# Side-chain swaps in a minibinder against an FHA domain-containing protein

The target was an FHA domain-containing protein.

Target sequence: MASLSQLVDNVVVNTFELQQPVIRIGRRPDNNICIDEISVSGQHAVIEVVPNAYLEGTVDFYIVDSNSTNGTFVNDLRVEGRQRLNSNDMIRIGWNEFRFIDEEENALEKTAYILD

Starting minibinder: STEALFTKAFLRHVVAAERRADRREKEIMSEGGGKTLAEKEAEVKRLYEELLKEIPEIPEKLREKFAEAARSGGASQEELAQ

Predicted complex (target, then binder):
Amino acid sequence: MASLSQLVDNVVVNTFELQQPVIRIGRRPDNNICIDEISVSGQHAVIEVVPNAYLEGTVDFYIVDSNSTNGTFVNDLRVEGRQRLNSNDMIRIGWNEFRFIDEEENALEKTAYILD
Amino acid sequence: STEALFTKAFLRHVVAAERRADRREKEIMSEGGGKTLAEKEAEVKRLYEELLKEIPEIPEKLREKFAEAARSGGASQEELAQ
């Protein structure tokens, strides 16, 4: 299960579950995640959910900036291409901050050394 | 490629290692302070070179991904996923 949690002054004010193969983020109401705030482009960014080639049932999350006015940032670094998201990454879209959580990635790291 | 040649536990280890390396690469590239881009790229190259040494039997596509990241310092990694 993966989510974006919107933060204001370090407090979670909204949480969005990432359950579609493509999650569109922007100001327009036809986005999967609608952020009605002037610093956000109408179609601002996309999160793509891609099956992992090596572990069945595991997915990777990628973020792409949709040529937004103010840019998309991951851990204060501007997204220039297609960028993989790690659990606990901080995403900034305009002036809005989100924490990305991938619970399956956290579980994988805890159990990766268990041998059959 | 034959996934049947690798145990599930081994593949979990390899994927976890890849994800840790990706996280460390992002940390290196996002560091503030006095490091130049060239110095950051050198650190990323070393990261992936060491990963390749520690996991000698990995799927060929993943080996190619790590090798390219080591040569380029991570800059062209997404192009290898094609």
């Amino acid at each position: 299960m993966a989510s974006l949690s919107q933060l204001v002054d370090n407090v979670v004010v909204n949480t969005f579950e990432l359950q579609q193969p493509v999650i569109r983020i922007g100001r327009r109401p036809d986005n999967n995640i609608c952020i009605d705030e002037i610093s956000v482009s109408g179609q601002h960014a996309v999160i793509e959910v891609v099956p992992n080639a090596y572990l069945e049932g595991t997915v990777d999350f990628y973020i792409v900036d949709s040529n937004s006015t103010n840019g998309t940032f991951v851990n204060d670094l501007r997204v220039e291409g297609r960028q993989r998201l790690n659990s606990n990454d901080m995403i900034r879209i305009g002036w809005n901050e989100f924490r990305f959580i991938d619970e399956e990635e956290n579980a994988l790291e805890k159990t990766a050394y268990i041998l059959d | 490629s034959t996934e049947a040649l690798f145990t599930k536990a081994f593949l979990r280890h390899v994927v976890a290692a890849e994800r840790r390396a990706d996280r460390r690469e992002k940390e290196i590239m996002s560091e503030g302070g006095g490091k130049t881009l060239a110095e950051k790229e050198a650190e990323v190259k070393r990261l992936y070179e060491e990963l390749l040494k520690e996991i000698p039997e990995i799927p060929e596509k993943l080996r190619e991904k790590f090798a390219e990241a080591a040569r380029s310092g991570g800059a062209s990694q997404e192009e290898l996923a094609q």

Every structure and binding effect described here was computed, not measured.

## The binder's helices

The first variant carried Leu37Arg in binder helix 2. The starting design could not be placed reliably on the target, so none of its residues had assignable contacts. Modeling suggested that the binder retained about the same affinity, and the start remained the running best.

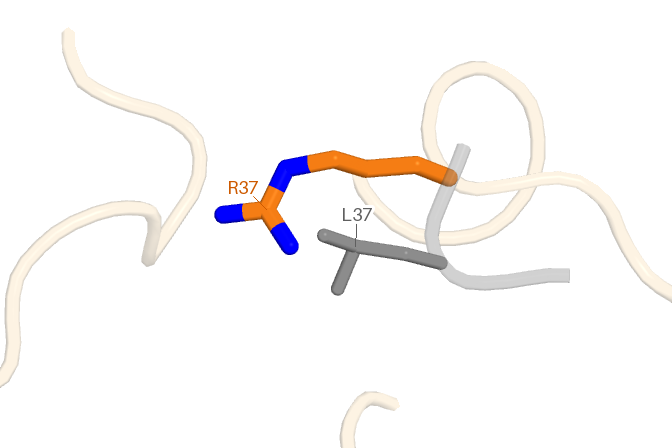
Binder swap Leu37Arg, with the old side chain in gray and the new in orange; no target residue (blue in these close-ups) is near enough to draw. Only one of the repeated predictions is pictured each time, with dashes for its possible hydrogen bonds; a bond that most other predictions lack is treated as absent in the text.

Arg20Phe and Asp22Asn removed two opposite charges from helix 1. Against the running best, predicted binding was roughly equivalent. The binding mode remained unclear, and neither swap was kept.

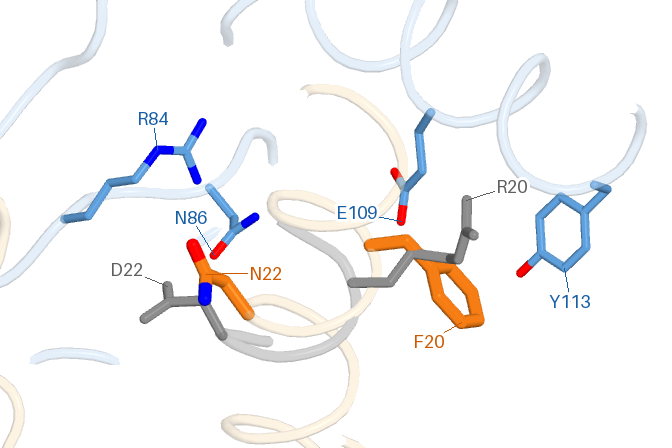
Arg20Phe and Asp22Asn, with target Arg84, Asn86, Glu109 and Tyr113.

Lys8Val and Lys26Val replaced two helix 1 lysines with short, branched side chains. With these in place, the binder was predicted to underperform the running best. Valine's modest helix propensity may have contributed, but there were no dependable contacts to consult.

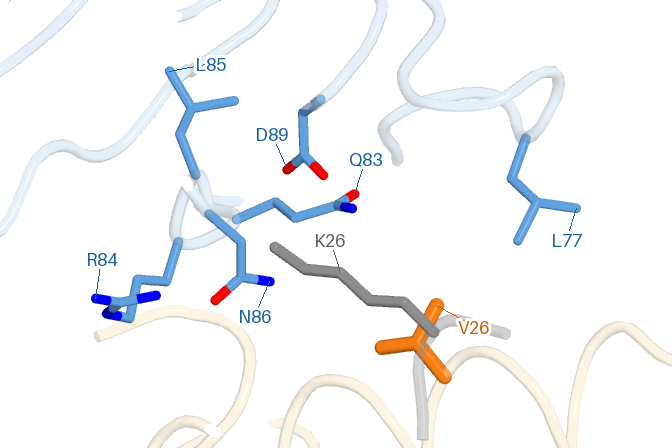
Lys26Val, with target Leu77, Arg84, Asn86 and Asp89.

Next came Ala9Phe in helix 1 and Lys61Met in helix 2. Modeling suggested little change in affinity. The added hydrophobic surface did not settle the binder onto a site, and the pair was dropped.

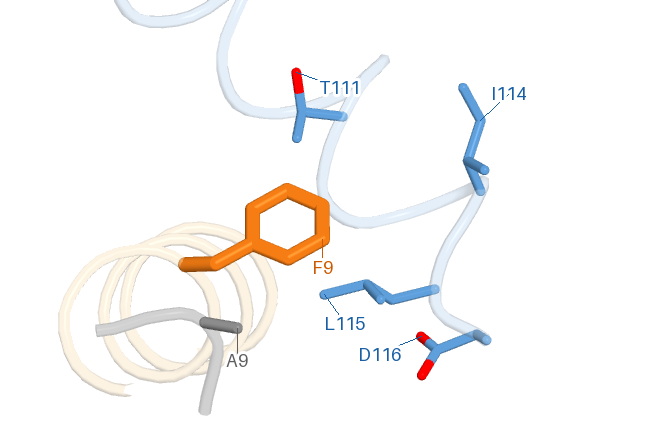
Ala9Phe, with target Thr111, Ile114, Leu115 and Asp116.

Arg19His put a shorter, mostly neutral side chain in helix 1. Versus the running best, the prediction was about even. This variant also lacked a defined placement and was not carried forward.

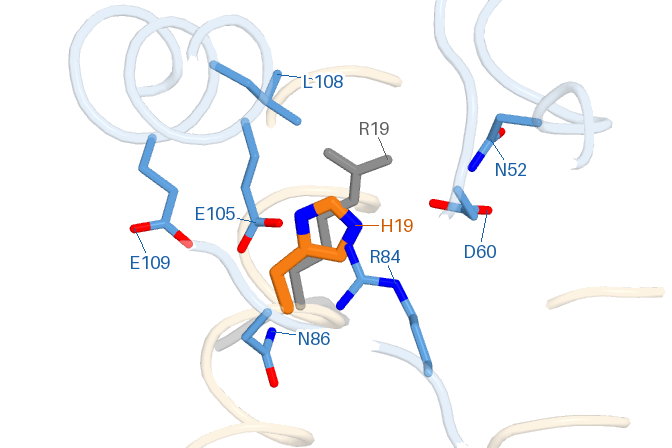
Arg19His, with target Asp60, Arg84, Asn86 and Glu105.

Lys26Arg kept a positive charge in helix 1, while Leu62Phe enlarged a side chain in helix 2. With both, the binder fell behind the running best in the prediction. No trustworthy complex emerged to show which swap was responsible.

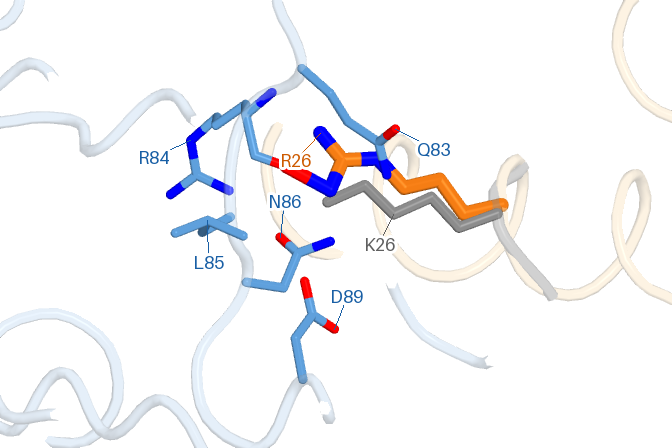
Lys26Arg, with target Gln83, Arg84, Asn86 and Asp89.

Glu60Leu and Glu78Ala took acidic groups off helices 2 and 3. The binder kept roughly its modeled affinity. Its position was still uncertain, and the running best was unchanged.

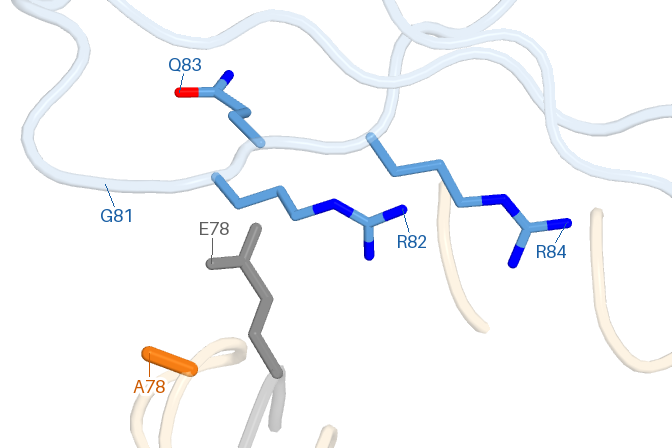
Glu78Ala, with target Gly81, Arg82, Gln83 and Arg84.

Ala9Phe returned alongside Arg19Tyr, adding two aromatic rings to helix 1. Compared with the running best, predicted binding was weaker, again without reliable contacts. Ala9Phe had been tolerated earlier, which cast some suspicion on the tyrosine, but neither was tested alone.

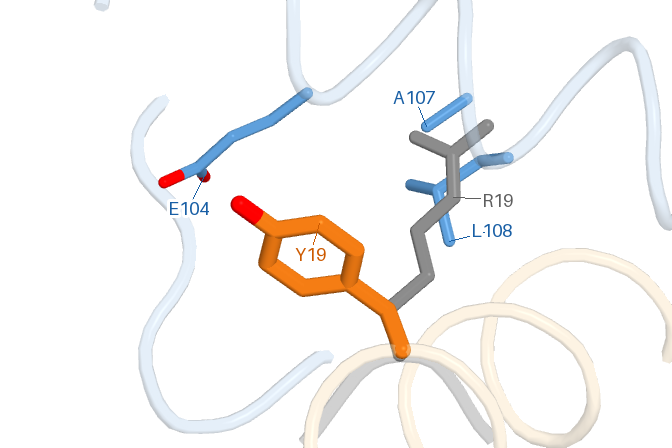
Arg19Tyr, with target Glu104, Ala107 and Leu108, and the old binder laid onto the new pose.

## Around target Leu115 and the Glu105–Glu109 helix

Lys65Glu and Ser72Gln reversed one charge and lengthened one polar side chain in helix 2 of the starting design. With these swaps, the binder was predicted to outperform the running best, and both were carried forward.

The complex now had a well-defined geometry. Binder Glu65 only grazed target Leu115, and Gln72 made no consistent contact, so direct interactions hardly explained the gain. The charge reversal might have altered the binder's own helix interactions, but the two contributions could not be separated.

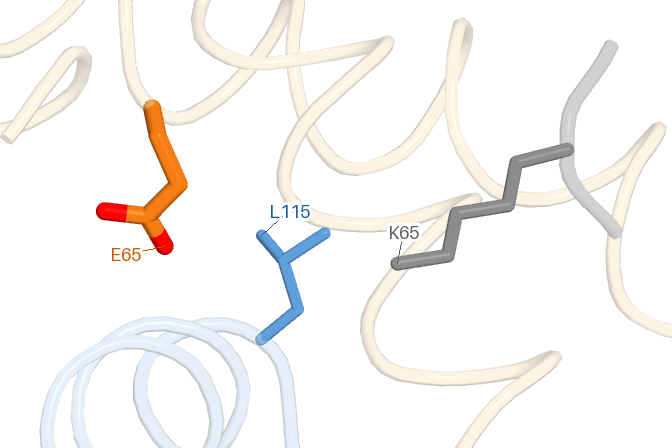
Lys65Glu, with target Leu115 and the old binder laid onto the new pose.

Lys35Glu changed a loop residue with no regular target partner, and Lys61Arg changed a helix 2 residue that rested against target Leu115. Modeling suggested that the binder lost affinity, so the pair was discarded. Neither new side chain held a contact, and binder Arg19 lost its salt bridge to target Glu105. Giving up interactions with nothing in return probably accounted for the decline.

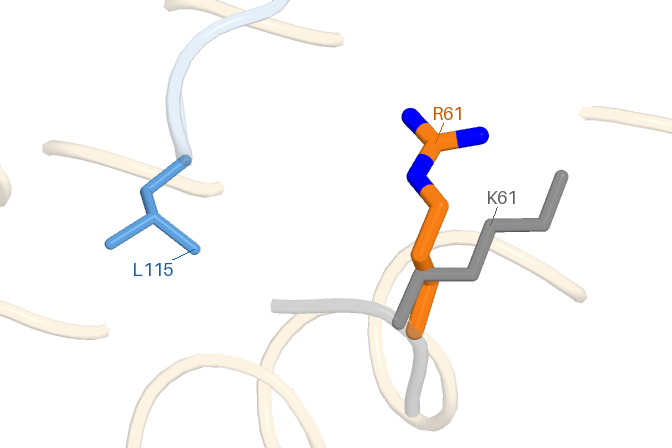
Lys61Arg, with target Leu115.

The next variant combined Arg23Tyr and Ile58Leu. In helix 1, Arg23 had lain against target Asn86 and formed salt bridges with target Glu105 and Glu109, while Ile58 in helix 2 just brushed target Leu115. Against the running best, predicted binding was far weaker.

The binder no longer docked in a dependable way. Tyrosine cannot balance two neighboring carboxylates as arginine can, which made it the likelier cause, although Ile58Leu could not be cleared.

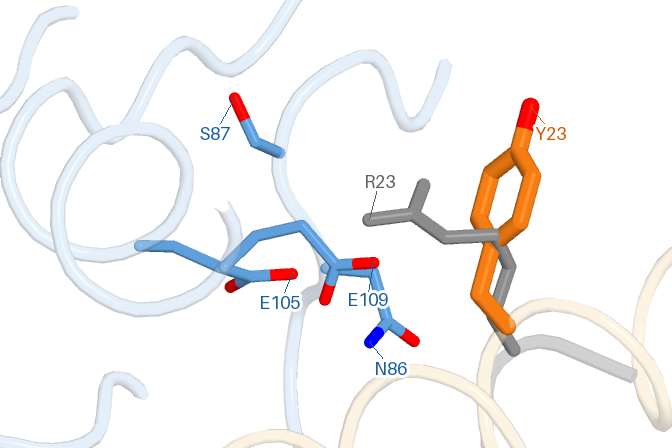
Arg23Tyr, with target Asn86, Ser87, Glu105 and Glu109.

Ala16Val enlarged a helix 1 residue that had touched only target Leu108. With valine in place, the binder was predicted to beat the running best, and the swap was kept.

Val16 reached target Leu108, Glu109, Ala112 and Leu115, so its two extra methyl groups probably filled space along this largely nonpolar surface. Elsewhere, binder His13 gained packing with target Ile114, Arg20 a salt bridge to target Asp116, and Lys26 packing with target Asp89.

Some contacts disappeared too: Val15 with target Leu108, Lys61 with target Leu115, and the salt bridge from Arg19 to target Glu105. The latter two had also gone in the Lys35Glu/Lys61Arg variant, so they seemed expendable when other contacts compensated.

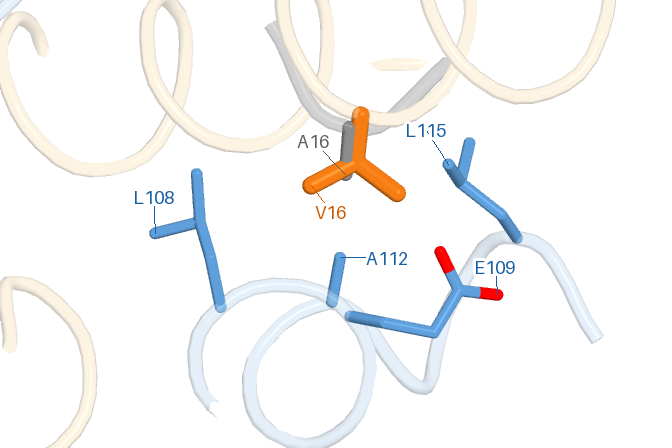
Ala16Val, with target Leu108, Glu109, Ala112 and Leu115.

## The polar patch at target Asp60, Arg84 and Asp89

Arg19Lys was paired with Lys61Ala. Arg19 had formed a salt bridge with target Asp60 and hydrogen-bonded to the backbone of target Val59, while its own backbone bonded to target Asn86. It also lay against target Glu105 and the like-charged Arg84. Lys61 had only a glancing contact with target Ile114.

Modeling suggested a large loss of affinity, and the binder's placement became unreliable. Lysine keeps the charge but lacks arginine's reach and flat array of hydrogen-bond donors, so it probably could not maintain that network. Lys61Ala may have added to the loss.

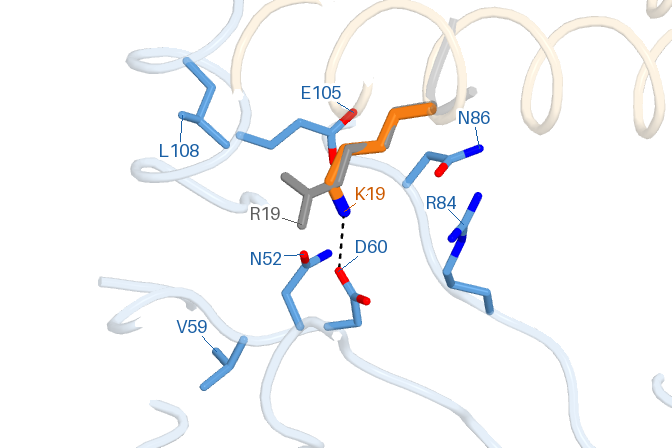
Arg19Lys, with target Val59, Asp60, Arg84, Asn86 and Glu105.

Lys26Trp replaced a helix 1 lysine that had a salt bridge to target Asp89 and hydrogen bonds to target Asn86 and the backbone of target Arg84. Relative to the running best, modeled binding was weaker.

The binder shifted, with Trp26 settling against target Val74, Leu77, Val79 and Gln83. Binder Arg23 took over the lysine's partners, but His13 lost target Ala112 and Ile114, and Val16 lost target Leu115. The ring seemed to have found a hydrophobic patch at the expense of packing farther along the helix.

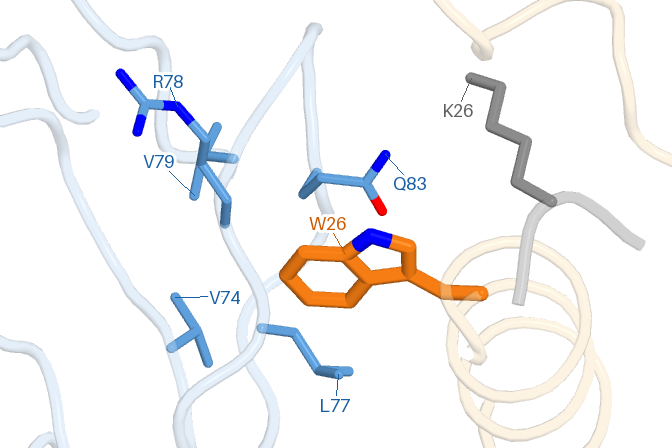
Lys26Trp, with target Val74, Leu77, Val79 and Gln83, and the old binder laid onto the new pose.

## Helix 1 near target Leu108, and the periphery

Arg12Lys and Arg20Met both fell in helix 1. Arg12 had leaned on target Leu55 and Leu108, while Arg20 lay across target Glu109 and Leu115 and made salt bridges to target Glu109 and Asp116. With these swaps, the binder was predicted to fall far short of the running best.

No clear binding mode survived. Methionine could plausibly mimic arginine's nonpolar stem but could form neither salt bridge, and lysine offered less packing surface at position 12. Either change might have driven the result.

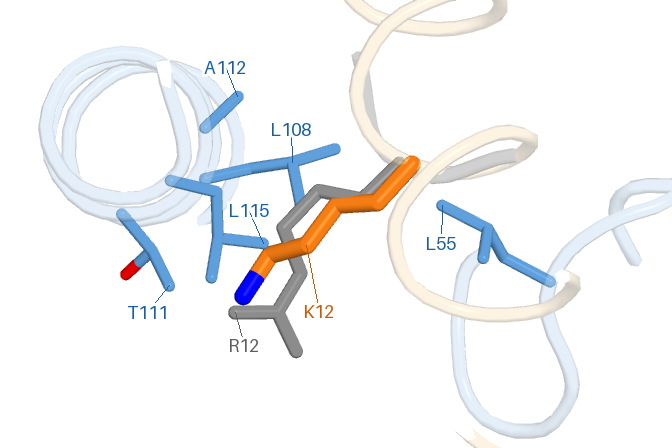
Arg12Lys, with target Leu55, Leu108, Thr111, Ala112 and Leu115.

Thr2Glu in helix 1 and Tyr48Arg in helix 2 changed residues that had no persistent contact with the target. Modeling suggested that the binder gained affinity, and this variant became the running best. Neither new residue engaged the target, so the contacts did not explain it. Glutamate near a helix's N-terminus can stabilize the helix, but that was only a possibility here, and neither swap was isolated.

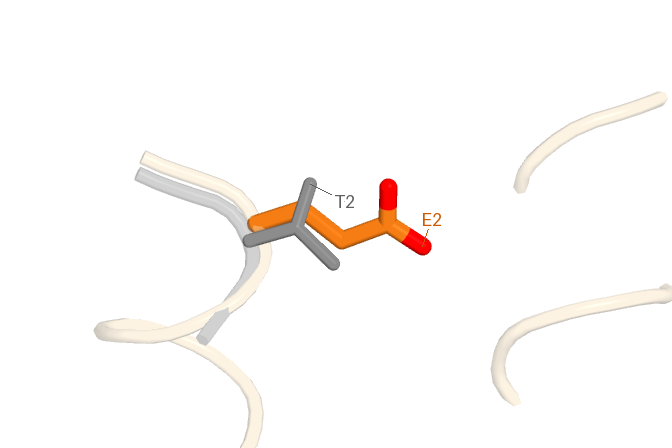
Thr2Glu, with no target residue near enough to draw.

Arg12Tyr and Arg19His were then made together. In the running best, Arg12 touched target Leu55, Leu108 and Thr111, hydrogen-bonding to that threonine's side chain and backbone. Arg19 still held its network around target Val59 and Asp60. Versus the running best, predicted binding was much weaker.

The complex lost its defined geometry, plausibly because neither ring could reproduce arginine's charge and hydrogen bonding. Arg19His alone had been neutral in the starting design, but there may have been no settled interface to disrupt then. The blame could not be divided between the swaps.

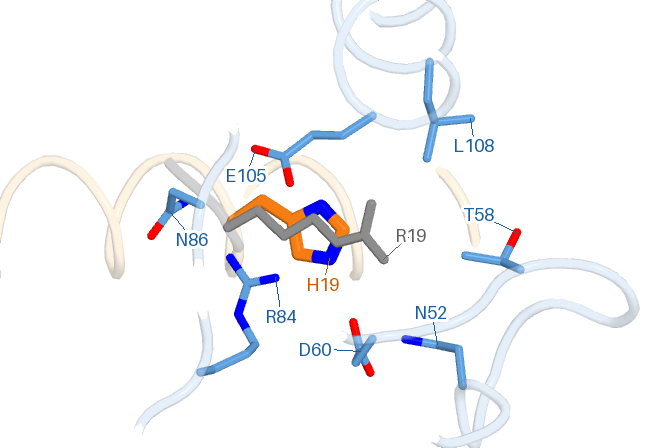
Arg19His, with target Asp60, Arg84, Asn86 and Glu105, and the variant laid onto the earlier design's pose.

## The interface as a whole

The best design carried Thr2Glu, Ala16Val, Tyr48Arg, Lys65Glu and Ser72Gln. It was predicted to bind far better than the start, through a confidently modeled interface.

Its sequence: SEEALFTKAFLRHVVVAERRADRREKEIMSEGGGKTLAEKEAEVKRLREELLKEIPEIPEKLREEFAEAARQGGASQEELAQ

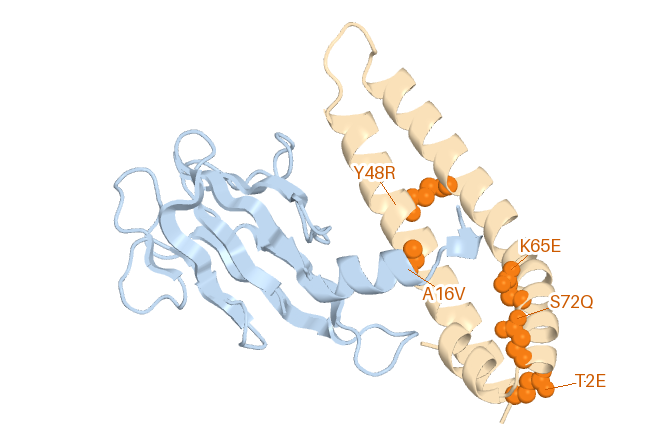
The whole final complex, with the target in pale blue, the binder in pale orange and side chains that differ from the start as orange spheres.

The predictions favored a binder whose helix 1 offered long, basic side chains to the target's acids: Arg19 to Asp60, Arg20 to Glu109 and Asp116, Arg23 to Glu105 and Glu109, and Lys26 to Asp89. Binder Asp22 paired with target Arg84, and Arg12 hydrogen-bonded to target Thr111.

They also favored close nonpolar packing beside those charges, especially a compact hydrophobic residue at binder position 16, where valine gave the only gain traceable to a single swap. Binder His13, Ala17, Ile58, Lys61, Leu62 and Glu65 gathered around target Ile114 and Leu115, with Glu65 also hydrogen-bonding to target Tyr113. Binder Leu11 and Val15 covered target Tyr54, while Met29 and Ser30 met target Leu77.

The predictions argued against replacing the arginines at 12, 19, 20 and 23 once the interface had formed, even with lysine at 12 or 19, though that evidence came entirely from paired swaps. They also disfavored a bulky aromatic at 26, where new local contacts came with lost packing elsewhere on the helix.